Mutations in a minibinder against a DUF2845 protein

The target is a DUF2845 domain-containing protein from Agarivorans, or possibly one domain of it.

Target sequence: MKKHICLLLGFIAAGVQAGNGTEVANINCNGTWIRSGTDKLELISACGKPEYEEVVSGDNFNKLEGVLYNIKGKKYVVYLKTGQVVKIEWLR

Starting minibinder: ESAEEALKRLLVKNPDGSIELKDEDGNPAFTVDDKGNVKINFDKDSDPSVIEVISFLAGLDIDAKSVSDKDMDKMQDSLLDNFDDIVAYLKSL

Computed backbone of the complex, before any changes:
């Protein structure tokens, strides 16, 4: 468990543009589509508590958060800024 | 027009090795840059030509004129499940 989190965070922190990441416009949580602009409350309401969450970059007023979900065997990082989804990545 | 003909019309292969599948307005629905970074940007409201092409690439028989939320979920899951093969196929064209 910690190894997967460290790899995820290291990958995100070390190489936001590193490659092999796949950005997807949407994910489906229990019939609710999550996309850029979805607020964090709606994300958690639809997808549940994330498996992990971490501040990826920024300070308290402009932080970028990443939250990890496993949906039907696929792992996604949902990026949040100012309480809204800004990007979703499928972890290959 | 067949899905394969639509694919050839909408697919853009750049000299740097990057690949784009564009919709009728020229907006990218699927891109692979020269470093291998991928962006997937289609939904049920995408142009029927894009949906037809994605359904073809995913190996699915989805009606591009009547796409449900379940169809979209299936198309995205299948595209991701077969991702490396699909990219290799596109590069071979």
């Amino acid at each position: 468990m910690k190894k997967h989190i460290c790899l995820l965070l290291g990958f995100i922190a070390a190489g936001v543009q590193a490659g092999n990441g796949t950005e997807v416009a949407n994910i489906n949580c229990n019939g609710t589509w999550i996309r850029s602009g979805t607020d964090k409350l709606e994300l958690i309401s639809a997808c549940g508590k994330p498996e992990y969450e971490e501040v990826v970059s920024g300070d308290n007023f402009n932080k970028l958060e990443g939250v990890l979900y496993n949906i039907k065997g696929k792992k996604y990082v949902v990026y949040l800024k100012t309480g809204q989804v800004v990007k979703i990545e499928w972890l290959r | 027009e067949s899905a394969e003909e639509a694919l050839k019309r909408l697919l853009v292969k750049n000299p740097d090795g990057s690949i784009e599948l564009k919709d009728e307005d020229g907006n990218p629905a699927f891109t692979v840059d020269d470093k291998g970074n991928v962006k997937i940007n289609f939904d049920k409201d995408s142009d029927p030509s894009v949906i037809e092409v994605i359904s073809f690439l995913a190996g699915l028989d989805i009606d591009a004129k009547s796409v449900s939320d379940k169809d979209m979920d299936k198309m995205q899951d299948s595209l991701l499940d077969n991702f490396d093969d699909i990219v290799a196929y596109l590069k071979s064209l």

Every structure and outcome here is computed, and candidates are judged by their predicted interfaces rather than by measured affinities.

1. The binder mutations L80G and F83T, both in helix 3, are together predicted to be deleterious. In the starting design, L80 lies against target K74 and W90, and F83 against target W90 and R92. With both side chains cut back, the binder cannot be placed reliably. Lost nonpolar cover for W90 is a likely cause, though neither mutation can be blamed alone.

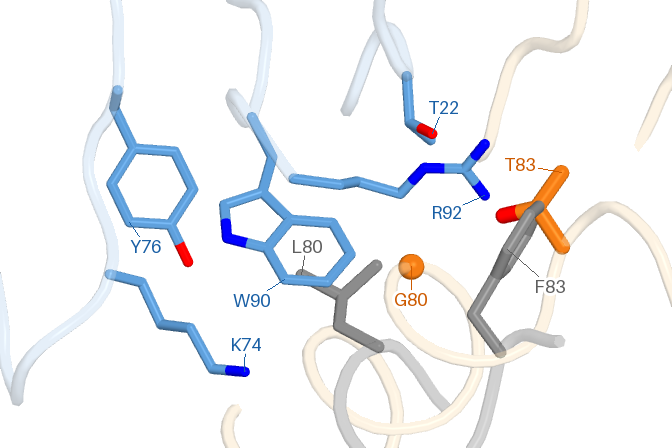
L80G and F83T beside target K74, Y76, W90 and R92, with old side chains in gray, new ones in orange and target residues in blue. Only one of the repeated predictions is pictured each time, with dashes for its possible hydrogen bonds; the text follows the consensus of the predictions, so the two can differ.

2. Combining D77S with F83Y, also in helix 3, is disfavored by the calculation. Serine cannot keep the salt bridge from binder D77 to target K72, and tyrosine adds a hydroxyl to the ring that meets target W90 and R92. No dependable pose emerges to show which matters more.

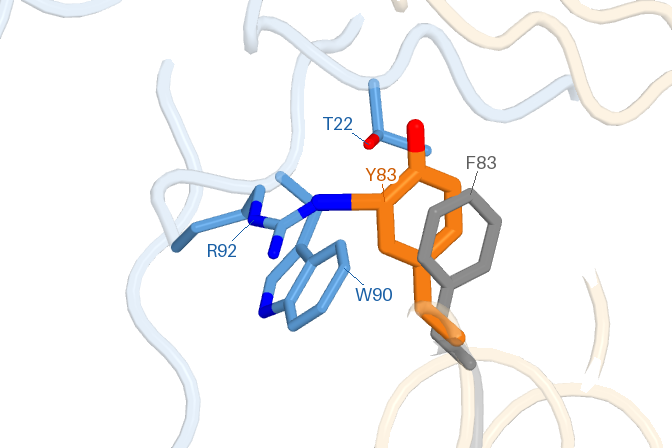
F83Y with target T22, W90 and R92.

3. D43S, in a binder loop, is predicted to be neutral. The aspartate only grazes target N26, and serine has no consistent partner, so little appears to be at stake. Binder N41 picks up a contact with target A25, but the starting design remains the best design so far.

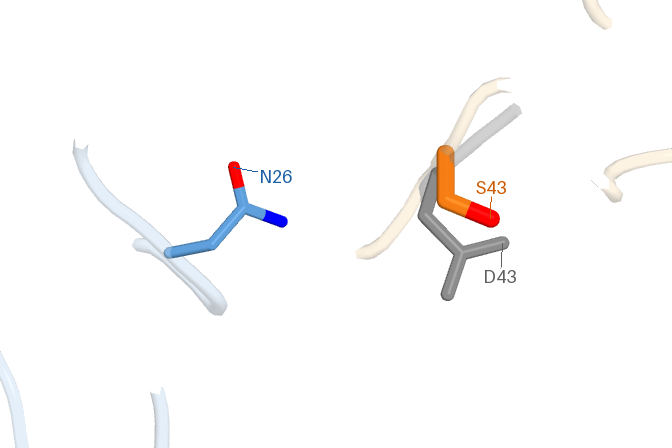
D43S near target N26.

4. V38K and K39I, in binder strand 4, leave the score about level. Like valine, K38 rests on target T22 and hydrogen-bonds to target E23, backbone to backbone. Such pairing needs no particular side chain, which may explain the tolerance. I39 retains little of lysine's contact with E23. Elsewhere, binder N41 meets target A25 and binder F83 leaves target R92. Neither mutation is kept.

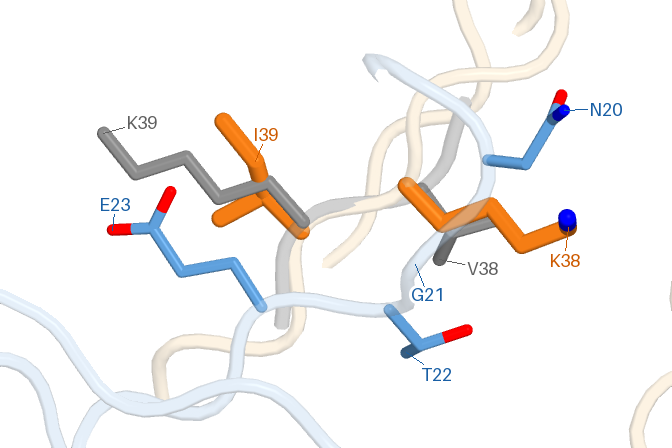
V38K and K39I alongside target N20, G21, T22 and E23.

5. D69E, in helix 3, is expected neither to help nor to hurt. Both acids accept a hydrogen bond from target W33. The longer glutamate also leans on the tryptophan, without evident gain, and the binder keeps D69.

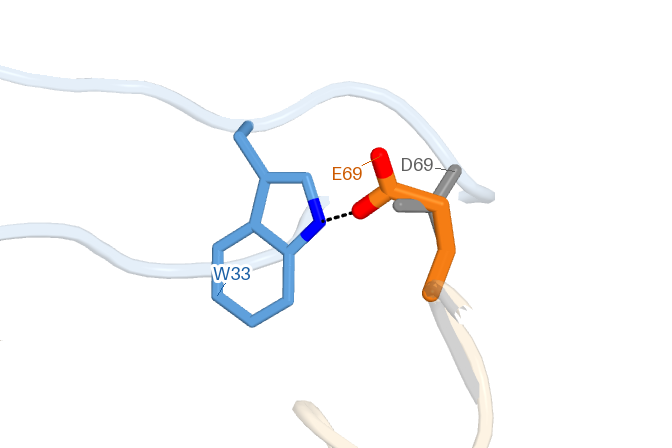
D69E at target W33, with the old binder superimposed on the new pose.

6. The candidate carrying I40F in strand 4 is inferior by the score. Binder I40 pairs its backbone with target E23 and A25 while its side chain fits against target T22 and V24. With phenylalanine, the model finds no convincing complex. The ring may be too bulky to let the strands lie together.

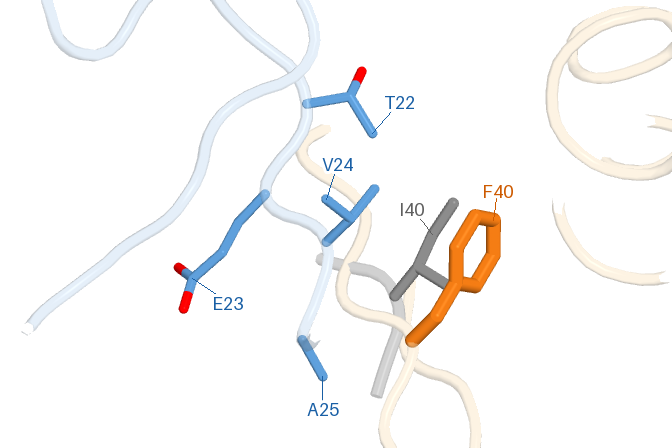
I40F and target T22, E23, V24 and A25.

7. I40T, at the same position, is expected to hurt. Threonine is branched like isoleucine but smaller and polar, a poorer match for target V24, and again the binder's placement is uncertain. Taken with I40F, this suggests that the site needs a nonpolar side chain of about isoleucine's size.

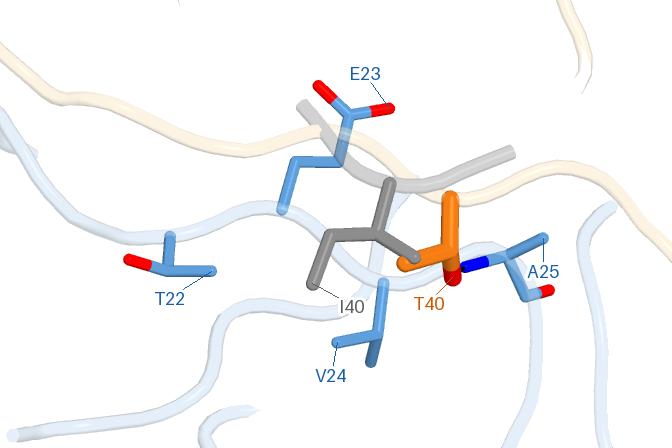
I40T opposite the target segment from T22 to A25.

8. V38T, in strand 4, is predicted to be beneficial. Threonine preserves valine's contact with target T22 and its backbone bond to target E23, and adds a backbone bond to target G21. Both residues suit a strand and have similar shapes. The extended pairing may contribute, although it does not directly involve the new hydroxyl. This candidate becomes the best design so far.

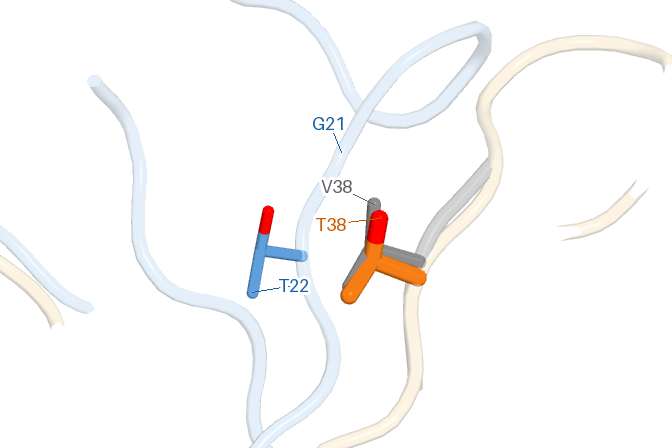
V38T next to target G21 and T22.

9. F83I, in helix 3, is predicted to boost binding greatly. Phenylalanine spans target W90 and R92, whereas isoleucine touches W90 alone. Other contacts shift as well. Binder L80 reaches target V24, binder N37 hydrogen-bonds to the backbone of target G21, and binder T38 trades packing against target T22 for a hydrogen bond to it. Binder I40 parts from T22, and binder D73 from target W33. The more compact side chain plausibly lets the whole binder settle differently while still covering W90. F83I is carried forward with V38T.

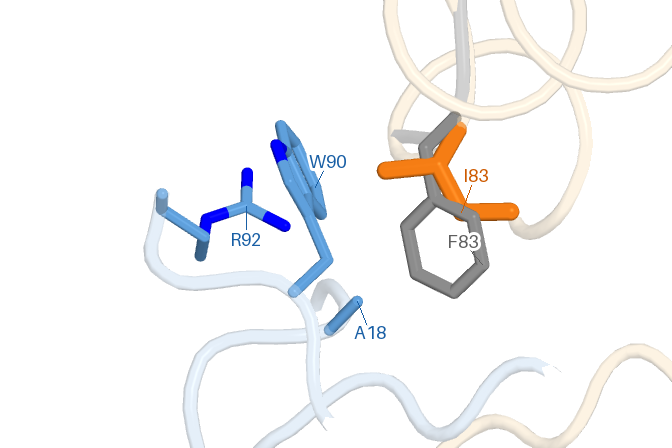
F83I with target A18, W90 and R92, the old binder overlaid on the new pose.

10. K39N, in strand 4, makes no appreciable difference to the calculation. Binder K39 now forms a salt bridge with target E23 as well as lying against it, while asparagine scarcely reaches it. The ion pair seems dispensable, as is common where water competes for the charges. K39 stays.

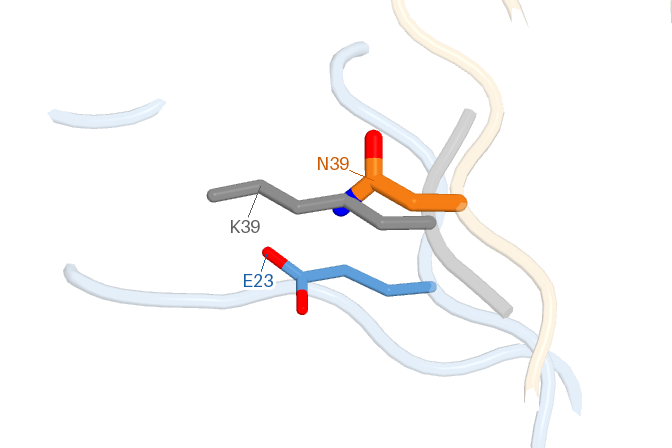
K39N across from target E23.

11. The calculation favors I54L in helix 2 together with M72L in helix 3. Neither residue at binder position 54 has a lasting contact with the target. Binder L72 sits against target W33 as methionine does, and binder D73 gains a contact with target N28. The less flexible leucine may suit W33, or L54 may adjust the binder's own packing, but the effects cannot be separated. Both mutations join the best design so far.

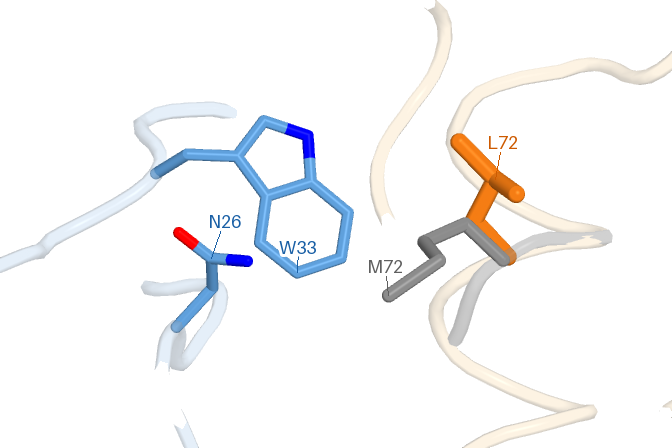
M72L near target N26 and W33.

12. L80M, in helix 3, is predicted to diminish binding sharply. Leucine nestles among target V24, K74, Y76 and W90. Methionine keeps the others but loses V24, while binder I40 regains target T22. Since both side chains are nonpolar, shape is the likely issue: branched leucine seems to fill this hollow in a way that the slender, flexible methionine cannot.

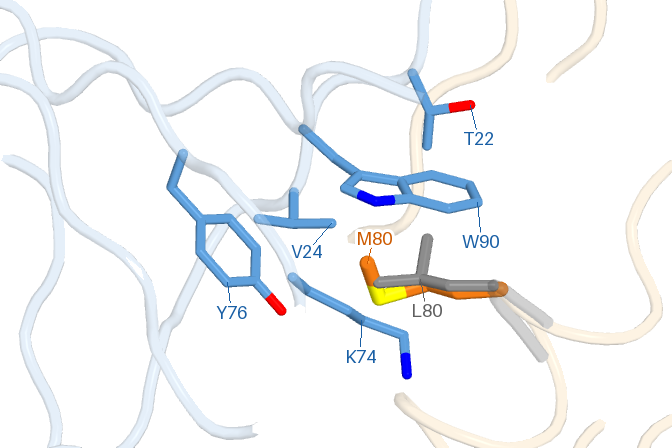
L80M among target V24, K74, Y76 and W90.

13. With N41D in strand 4, the predicted effect is neutral. Aspartate has nearly the shape of asparagine and touches target A25 in the same way, so the added charge appears unimportant. Binder T38 gains a further hydrogen bond to the backbone of target G21, but the mutation is not retained.

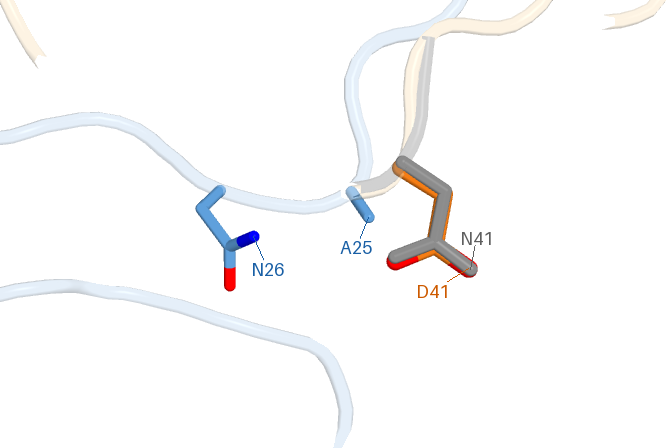
N41D beside target A25 and N26.

14. D73M and L80A, both in helix 3, are strongly disfavored by the calculation. Binder D73 touches target N28 and forms a salt bridge with target K72, which methionine cannot do. Alanine is too short to fill leucine's place among target V24, K74, Y76 and W90. No trustworthy pose results. L80M already marks position 80 as sensitive, but the lost charge may also count.

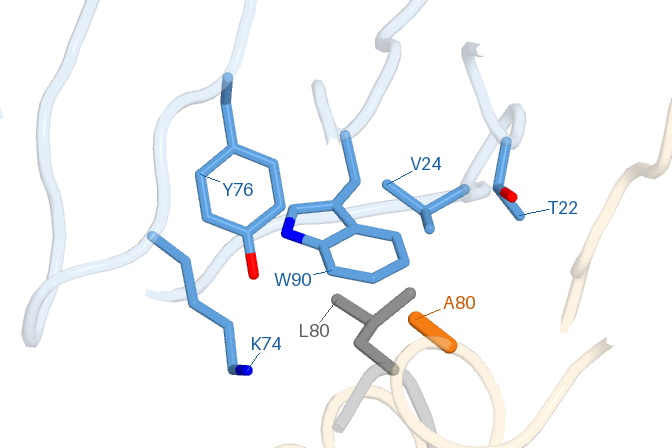
L80A with target V24, K74, Y76 and W90.

15. V12K in strand 1, paired with the reversal T38V in strand 4, scores on a par with the best design so far. Binder position 12 has no regular target partner before or after. V38 replaces the hydrogen bond to target T22 with packing and keeps the backbone bonds to target G21 and E23, while binder K39 loses its salt bridge to E23. Pairing with G21 therefore does not require threonine in this background, and the contacts leave its earlier advantage partly unexplained. Neither mutation is adopted.

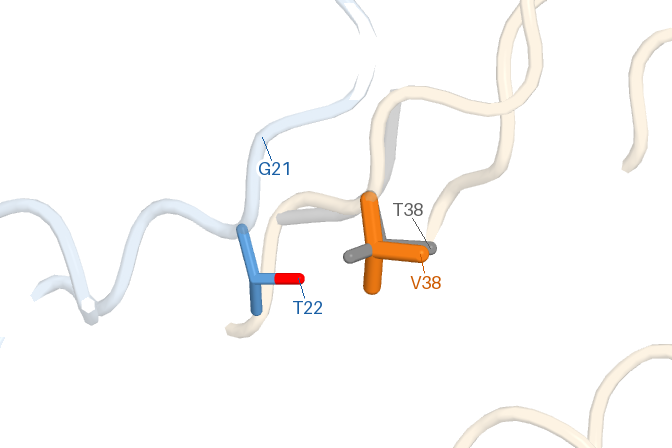
T38V alongside target G21 and T22.

16. K39N in strand 4 with I83A in helix 3 is predicted to be deleterious. N39 gives up the salt bridge and most of the contact with target E23. A83 loses target W90 and only brushes target R92, and binder T38 goes from hydrogen bonding with target T22 to resting against it. Because K39N alone is neutral in candidate 10, the loss at W90 is the likelier cause, although I83A is not tested alone.

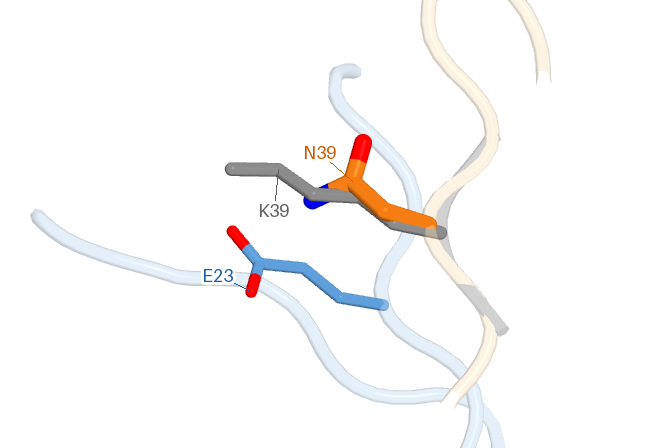
K39N and target E23, with the old binder aligned to the new pose.

The best design overall is candidate 11, which carries V38T, I54L, M72L and F83I. It is far superior to the start by the score, and its interface is predicted with confidence.

Final sequence: ESAEEALKRLLVKNPDGSIELKDEDGNPAFTVDDKGNTKINFDKDSDPSVIEVLSFLAGLDIDAKSVSDKDLDKMQDSLLDNIDDIVAYLKSL

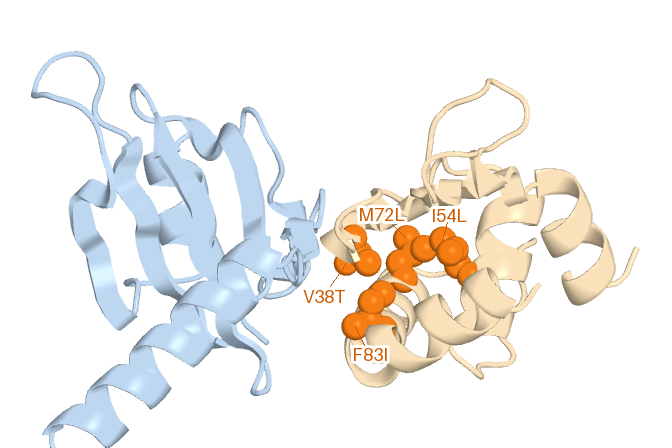
The whole final complex, with the target in pale blue, the binder in pale orange and side chains that differ from the start as orange spheres.

The predictions favor a binder that holds this target with a strand and a helix. In strand 4, the backbones of binder N37, T38 and I40 pair with target G19, G21, E23 and A25. Position 40 does best with isoleucine, and both an aromatic ring and a small polar group are disfavored. Threonine suits position 38, though valine can match it in a later background. Binder positions 39, 41 and 43 tolerate the replacements tried.

In helix 3, the calculation prefers branched, medium-sized nonpolar side chains around target W90: leucine at binder position 80, where it also reaches target V24, K74 and Y76, and isoleucine at 83. Target W33 takes either acid at binder position 69 and a nonpolar neighbor at 72, where leucine is favored in company with I54L. Binder Q76 hydrogen-bonds to the backbone of target N26. Acids complete the face, with binder D73 and D77 meeting target K72, binder D81 meeting target K74, and binder D84 meeting target R92, though none of these is tested singly.

The predictions argue most clearly against methionine at binder position 80 and phenylalanine at 83. Combinations that shrink either side chain, or remove an acid facing target K72, are also expected to hurt.